# Fitting a minibinder to a DUF4406 protein

How can a small protein grip a surface where greasy and charged side chains lie side by side? That is the problem posed by a largely helical site on a DUF4406 domain-containing protein from Lentisphaerota, approached here with a 78-residue minibinder. All structures and binding effects below are computed, not measured.

Target sequence (possibly one domain of the protein): MKKPLFSKKDIVYIAGPVRGIPKKNAPKFLAVEKFLVETYGCKVLNPVRITDPHVARCHKGRKGKALQREYARHDIDLVFKSTAIFMMSGWDPSVGATAEYYLSRWLMLKIVHEYQLVP

Starting binder: DSEKKEKLKEIAKKAAKEIIKKYEAKIVDVVAALRGGIYKIILSAELPNGSELYIKIEYYKNAKKSKARIIGIEKAKQ

Modelled complex:
Amino acid sequence: MKKPLFSKKDIVYIAGPVRGIPKKNAPKFLAVEKFLVETYGCKVLNPVRITDPHVARCHKGRKGKALQREYARHDIDLVFKSTAIFMMSGWDPSVGATAEYYLSRWLMLKIVHEYQLVP
Amino acid sequence: DSEKKEKLKEIAKKAAKEIIKKYEAKIVDVVAALRGGIYKIILSAELPNGSELYIKIEYYKNAKKSKARIIGIEKAKQ
């Protein structure tokens, strides 16, 4: 019997490309979240839903490196709270997604790539 | 494989045809998996007002039959 990629006990962080994509790729991040919940019943920590509104509200007026550090700090906290990370297609060129990928390896999280969904 | 993704995107587009037409939506992307012999697909599309429409499709390859339903409409943050 084939093991599912995630279980309902998983807490899954979503990582993927943001820059250069319309709406900062938010539609894809949200689609992935709905897919994971509908398919596996897992919990999802989605930076688009959680970090982006939080940083916009709590760090108004921050720009450049200071703003980038606030996004990174909050996203890293979400990775630490996760049991697994889902890597969206196209993540490789993203500095943030790459950092989250290697952090996930260091934390020994389960790592699942989008291409694994349709082997 | 981009070929499989494009094929699944076309399957999802066809299955959601009436919903897409009714809401005048523009397809953005899909996420799909094969599980239990069924393709499970989430299709995202943009409405004229800029909101995102999410449709769940289950495609039964052997029966060449699909089911589609709206699972949400959300405003994109920022």

The binder begins with its strands against the target's helices. Each design mutates the running best, initially this starting binder, and is compared with it. Mutations always refer to the binder.

## V28I

Any binding penalty from V28I?

Result: None is predicted, and no bonus either. Val28, in the binder's first strand, has no steady target contact. The longer isoleucine reaches target Pro27, but that extra packing seems to count for little.

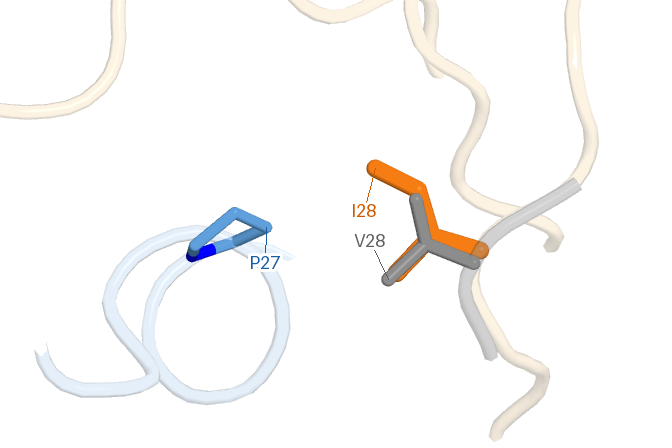
V28I beside target Pro27, with the old side chain gray, the new one orange and target residues blue. The close-ups each come from a single predicted structure, whose polar contacts are dashed; the description keeps to bonds found in a majority of the models.

## I20L, R35H and G36R

What do you predict for target engagement with I20L, R35H and G36R together?

Result: Probably much stronger engagement, and this design becomes the running best. In the first strand, His35 keeps the arginine's hydrogen bond to the target's Thr39 backbone and its packing on Tyr40, while adding packing on Thr39. Helix position 20 and loop position 36 make no steady target contact before or after. Elsewhere, binder Lys4 and Lys40 gain packing on target Val118 and Thr39, respectively. A snugger fit may help, but no single mutation can take the credit.

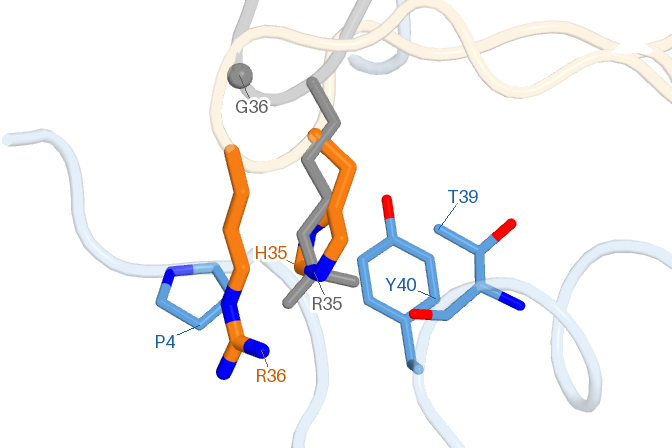
R35H and G36R with target Pro4, Thr39 and Tyr40.

## I42R

Would the I42R variant outcompete the running best for the target?

Result: No, it is predicted to lose badly. Ile42, in the binder's second strand, rests on target Ala31, Lys34 and Phe35. With arginine, the binder has no reliable modelled placement, probably because a long, charged side chain suits this mostly nonpolar patch poorly.

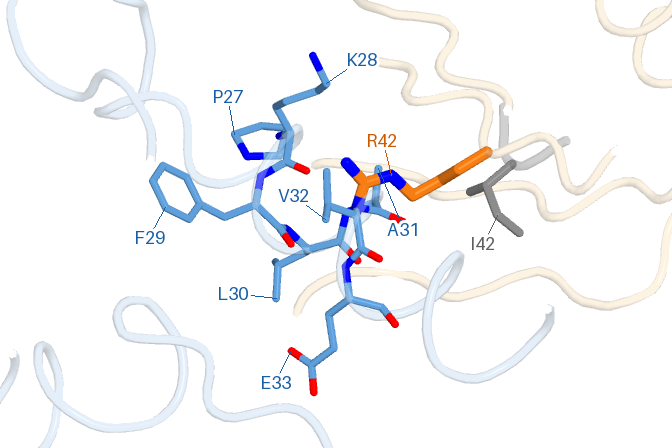
I42R laid onto the earlier design's pose, with target residues Pro27 through Glu33.

## K77Y

Does K77Y carry a binding penalty?

Result: No, nor a bonus, by prediction. In the binder's tail, Lys77 only grazes target Val48 and Pro53. Tyrosine packs against Pro53, and binder Ala76 meets target Ala26, but these peripheral contacts apparently add little.

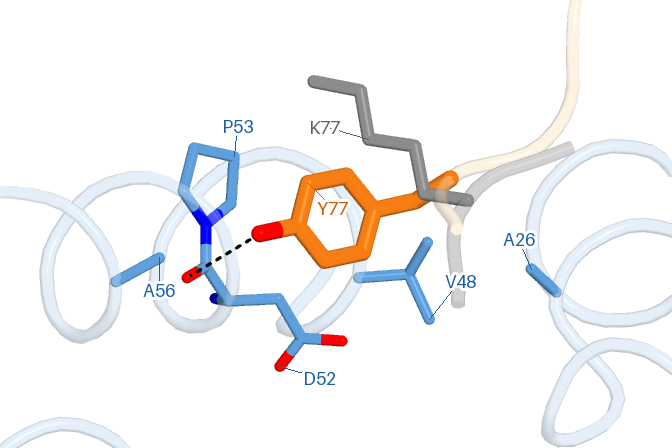
K77Y with target Ala26, Val48, Asp52, Pro53 and Ala56.

## K56E

What consequence do you expect from K56E for target engagement?

Result: Probably much weaker engagement. Lys56, in the binder's third strand, packs against target Glu38 and forms a salt bridge with it. Glutamate puts two negative charges close together, a likely source of repulsion. Binder Lys40 also loses its packing on target Thr39, and binder Tyr54 its hydrogen bond to the target's Pro27 backbone.

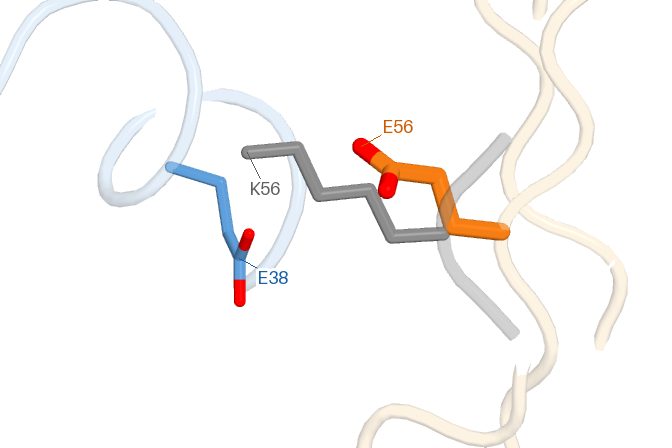
K56E beside target Glu38.

## D1S

Would the D1S variant beat the running best to the target?

Result: Yes, plausibly it would, and it becomes the running best. At the binder's N-terminus, Asp1 has no steady target contact, whereas Ser1 forms backbone-to-backbone hydrogen bonds with target Val118 and Pro119. Removing a negative charge may let the two chain ends approach.

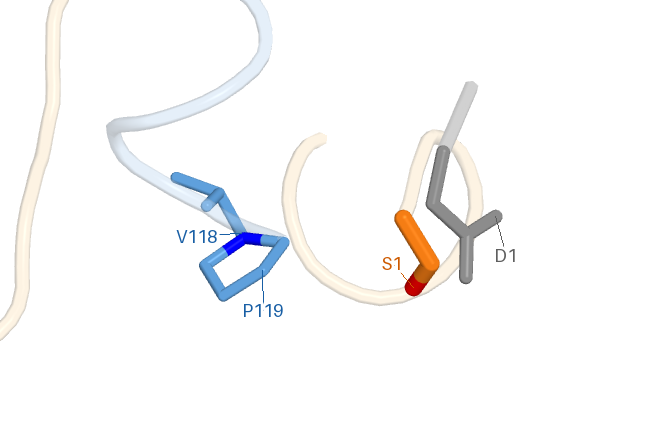
D1S with target Val118 and Pro119.

## K5E

Any binding penalty from K5E?

Result: Yes, a large predicted penalty. Lys5, in the binder's helix, forms a salt bridge with target Glu114, despite lying near the similarly charged target Lys28. Glutamate merely brushes target Tyr115, and the bridge from binder Asp29 to target Lys28 also disappears. Complementing Glu114 seems to matter more than avoiding Lys28.

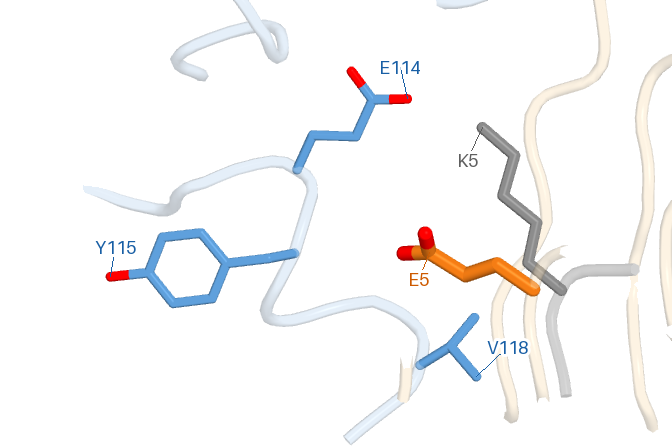
K5E with target Glu114, Tyr115 and Val118.

## I73E

How do you predict I73E affects target engagement?

Result: Probably weaker engagement. Neither isoleucine nor glutamate at this position in the binder's fourth strand touches the target steadily, so the contacts do not explain the loss.

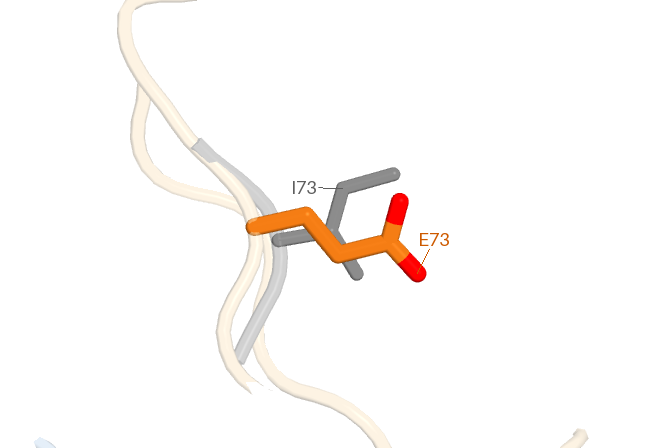
I73E, with no target residue close enough to be drawn.

## A33G

Would the A33G variant outcompete the running best?

Result: Yes, plausibly it would, and it takes over as the running best. Ala33, in the binder's first strand, packs on target Phe35 and Leu117. Glycine only skims these and Val118, and binder Lys40 loses its packing on target Thr39. Reduced contact does not explain a gain, though dropping the methyl group might let the strand settle more comfortably.

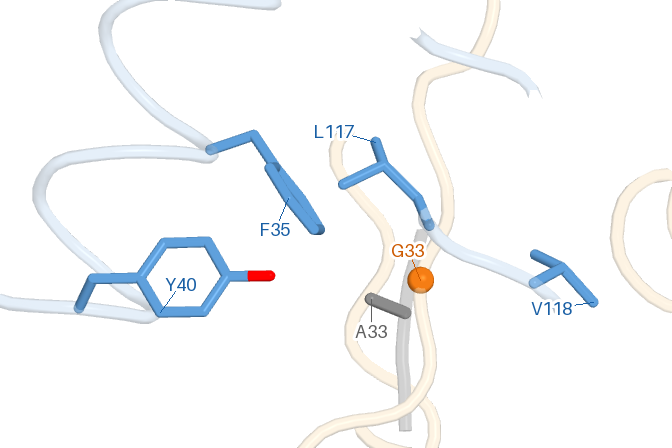
A33G with target Phe35, Tyr40, Leu117 and Val118.

## R69I

Is there a binding penalty for R69I?

Result: None is predicted, and no bonus either. Arg69, in the binder's fourth strand, forms a salt bridge with target Glu38, while isoleucine makes no steady contact. The bridge seems dispensable, perhaps because binder Lys56 also pairs with Glu38.

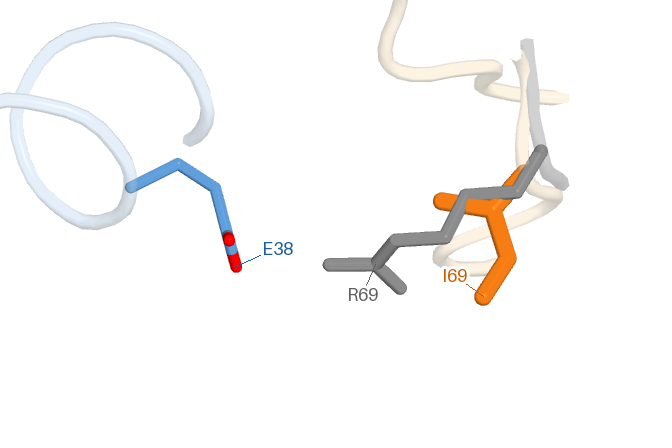
R69I near target Glu38.

## A32D

What do you predict A32D does to target engagement?

Result: Probably much weaker engagement. Ala32, in the binder's first strand, lightly touches target Phe35, Leu117 and Val118. With aspartate, no dependable binding arrangement emerges. These greasy neighbors likely offer a carboxylate nothing to replace the water it would shed.

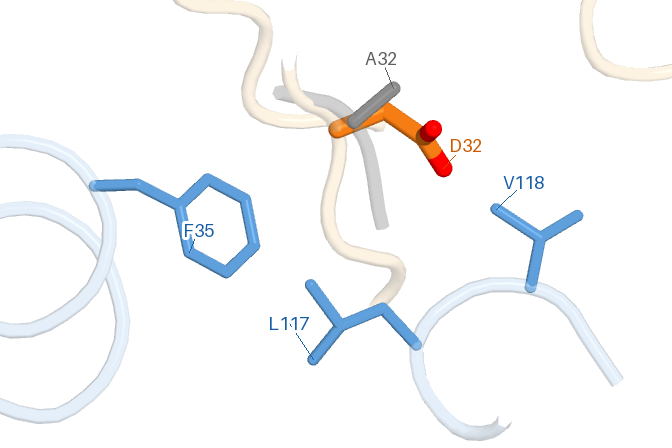
A32D laid onto the earlier design's pose, with target Phe35, Leu117 and Val118.

## K40R

Would the K40R variant win the target from the running best?

Result: Plausibly not; they look evenly matched in the prediction. In the binder's second strand, Lys40 packs on target Phe35, whereas arginine leans on Thr39. Binder His35 loses its hydrogen bond to the Thr39 backbone, and binder Ala76 leaves target Lys23. Either long, positive side chain seems acceptable.

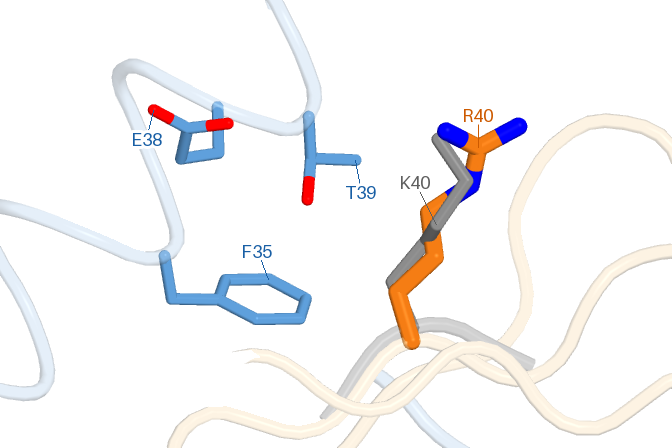
K40R with target Phe35, Glu38 and Thr39.

## K40R, A63E and I73E

Any binding penalty from combining K40R, A63E and I73E?

Result: None is predicted, nor any bonus. Arg40 again trades target Phe35 for Thr39, and the His35 hydrogen bond again goes. Loop position 63 and strand position 73 have no steady target contact before or after. Binder Ala76 shifts from target Lys23 to Ala26 and Pro27, while binder Glu52 gains packing on Lys23. The earlier cost of I73E does not show, so it may depend on the surrounding sequence.

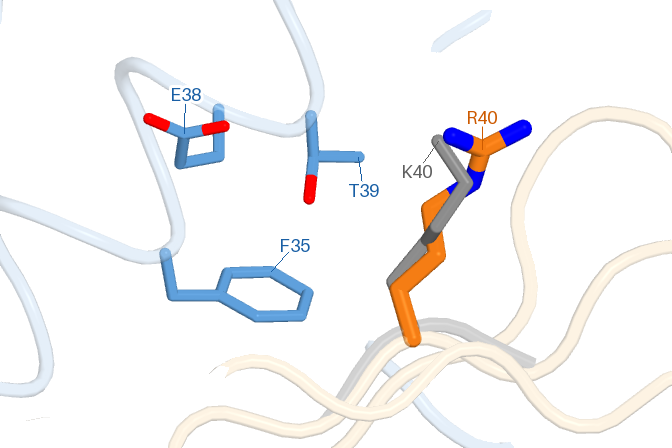
K40R in the combined design, with target Phe35, Glu38 and Thr39.

## K56T

What consequence do you predict from K56T for target engagement?

Result: Probably no change. The short, neutral threonine gives up the salt bridge and scarcely reaches target Glu38, while binder Lys40 regains packing on target Thr39. This suggests that K56E suffers from repulsion more than from the missing bridge.

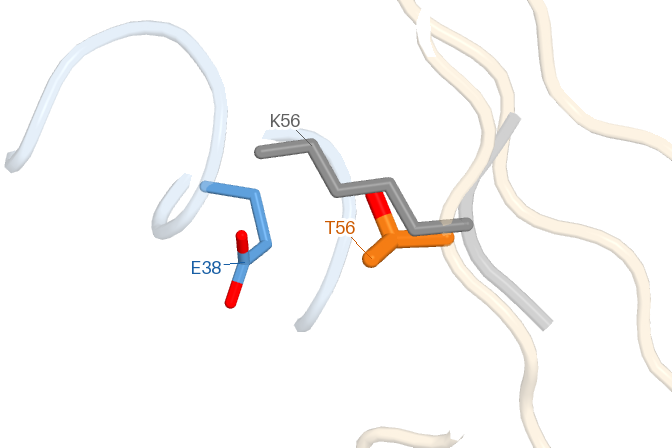
K56T near target Glu38.

## R69M

Would the R69M variant outcompete the running best?

Result: Plausibly not; their predicted binding is about even. Methionine, like isoleucine, drops the salt bridge to target Glu38 and makes no steady contact in its place. Again the bridge looks optional.

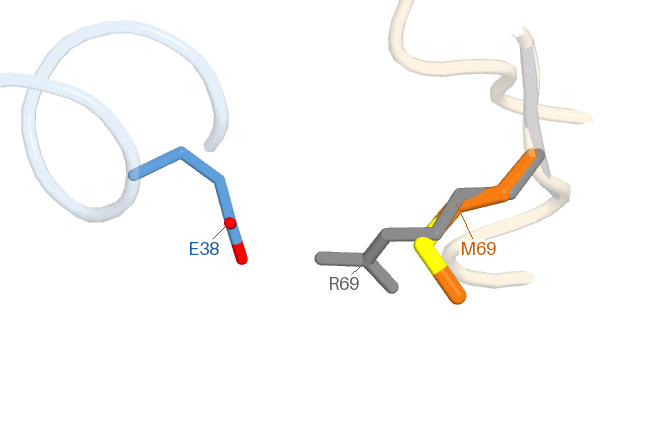
R69M near target Glu38.

## D29A

Does D29A bring a binding penalty?

Result: Neither a penalty nor a bonus is predicted. Asp29, in the binder's first strand, now packs on target Lys28 without a salt bridge; alanine touches both Lys28 and Pro27. Binder Val28 and Ile71 gain packing on target Pro27 and Glu38, respectively. Meanwhile, binder Gly50 and Glu52 lose their polar links to target Lys23, and Glu52 leaves Pro27. The gains and losses may cancel.

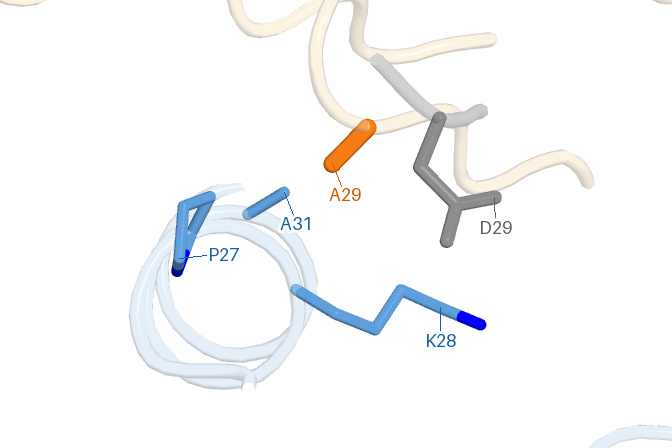
D29A with target Pro27, Lys28 and Ala31.

## A32M

How do you expect A32M to affect target engagement?

Result: Probably no change. Methionine turns alanine's glancing contacts into packing on target Val118, but binder Leu8 loses its own contact there. Since a larger, flexible side chain fits, the trouble with A32D is probably charge rather than size.

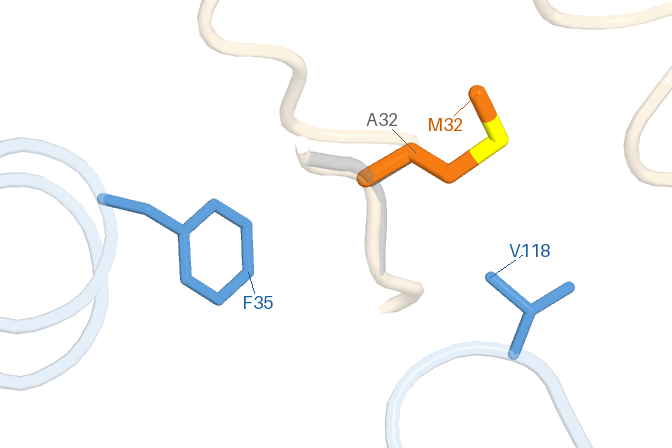
A32M with target Phe35 and Val118.

## Y54E

Would the Y54E variant beat the running best to the target?

Result: No, it is predicted to lose by a wide margin. Tyr54, in the binder's third strand, lies across target Leu30, Ala31 and Lys34 and hydrogen-bonds to the Pro27 backbone. With glutamate, the binder's modelled position becomes uncertain. It likely cannot replace the ring's broad surface or the hydroxyl's hydrogen bond.

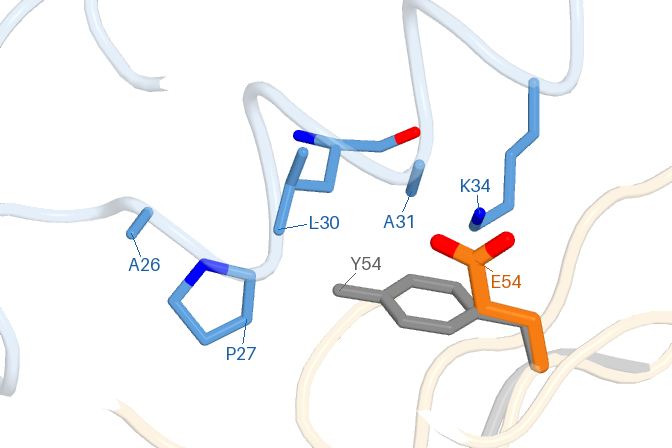
Y54E laid onto the earlier design's pose, with target Ala26, Pro27, Leu30, Ala31 and Lys34.

## K56R

Any binding penalty from K56R?

Result: None is predicted, and no bonus either. Arginine preserves both the packing and the salt bridge with target Glu38, and binder Lys40 picks up target Thr39. The two positive side chains appear interchangeable here.

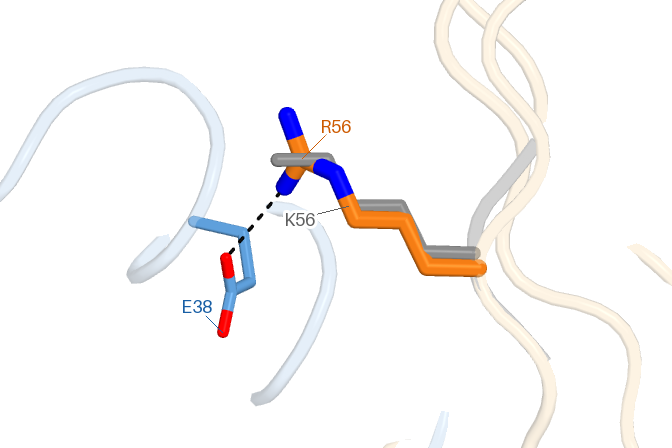
K56R beside target Glu38.

## What this target wants

The best design overall carries D1S, I20L, A33G, R35H and G36R. It has a confidently modelled interface and is predicted to bind far better than the starting binder.

Final binder: SSEKKEKLKEIAKKAAKEILKKYEAKIVDVVAGLHRGIYKIILSAELPNGSELYIKIEYYKNAKKSKARIIGIEKAKQ

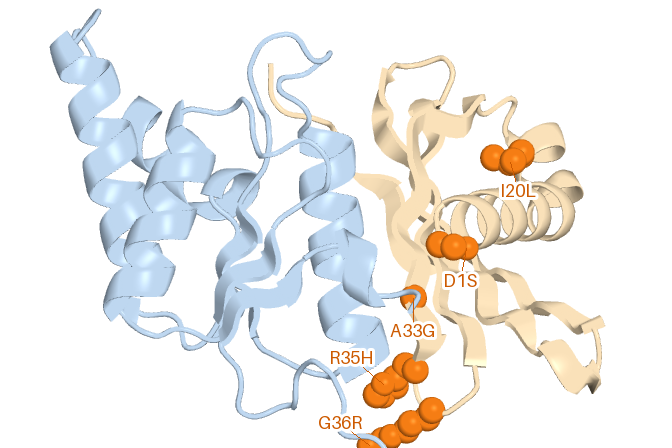
The final complex, with the target pale blue, the binder pale orange and side chains that differ from the start as orange spheres.

The predictions favor a nonpolar core, with binder Val31 and Ile42 against target Ala31 and Phe35, and the aromatic Tyr54 across target Leu30, Ala31 and Lys34. Val31 is never varied, so its role rests on contacts alone.

Around the target's C-terminus, they favor serine at binder position 1, glycine at 33, an uncharged side chain at 32 and lysine over glutamate at 5. The backbone of binder Leu34 pairs with target Leu117. His35 fits against target Thr39 and Tyr40, though its benefit cannot be separated from I20L and G36R.

Facing target Glu38, binder position 56 accepts lysine, arginine or threonine, and position 69 can give up its charge, although the bridges are only removed one at a time. Extra packing at the rim brings no clear predicted gain. The changes to avoid are arginine at 42 and acidic side chains at 5, 32, 54 and 56, with glutamate at 73 a less certain risk.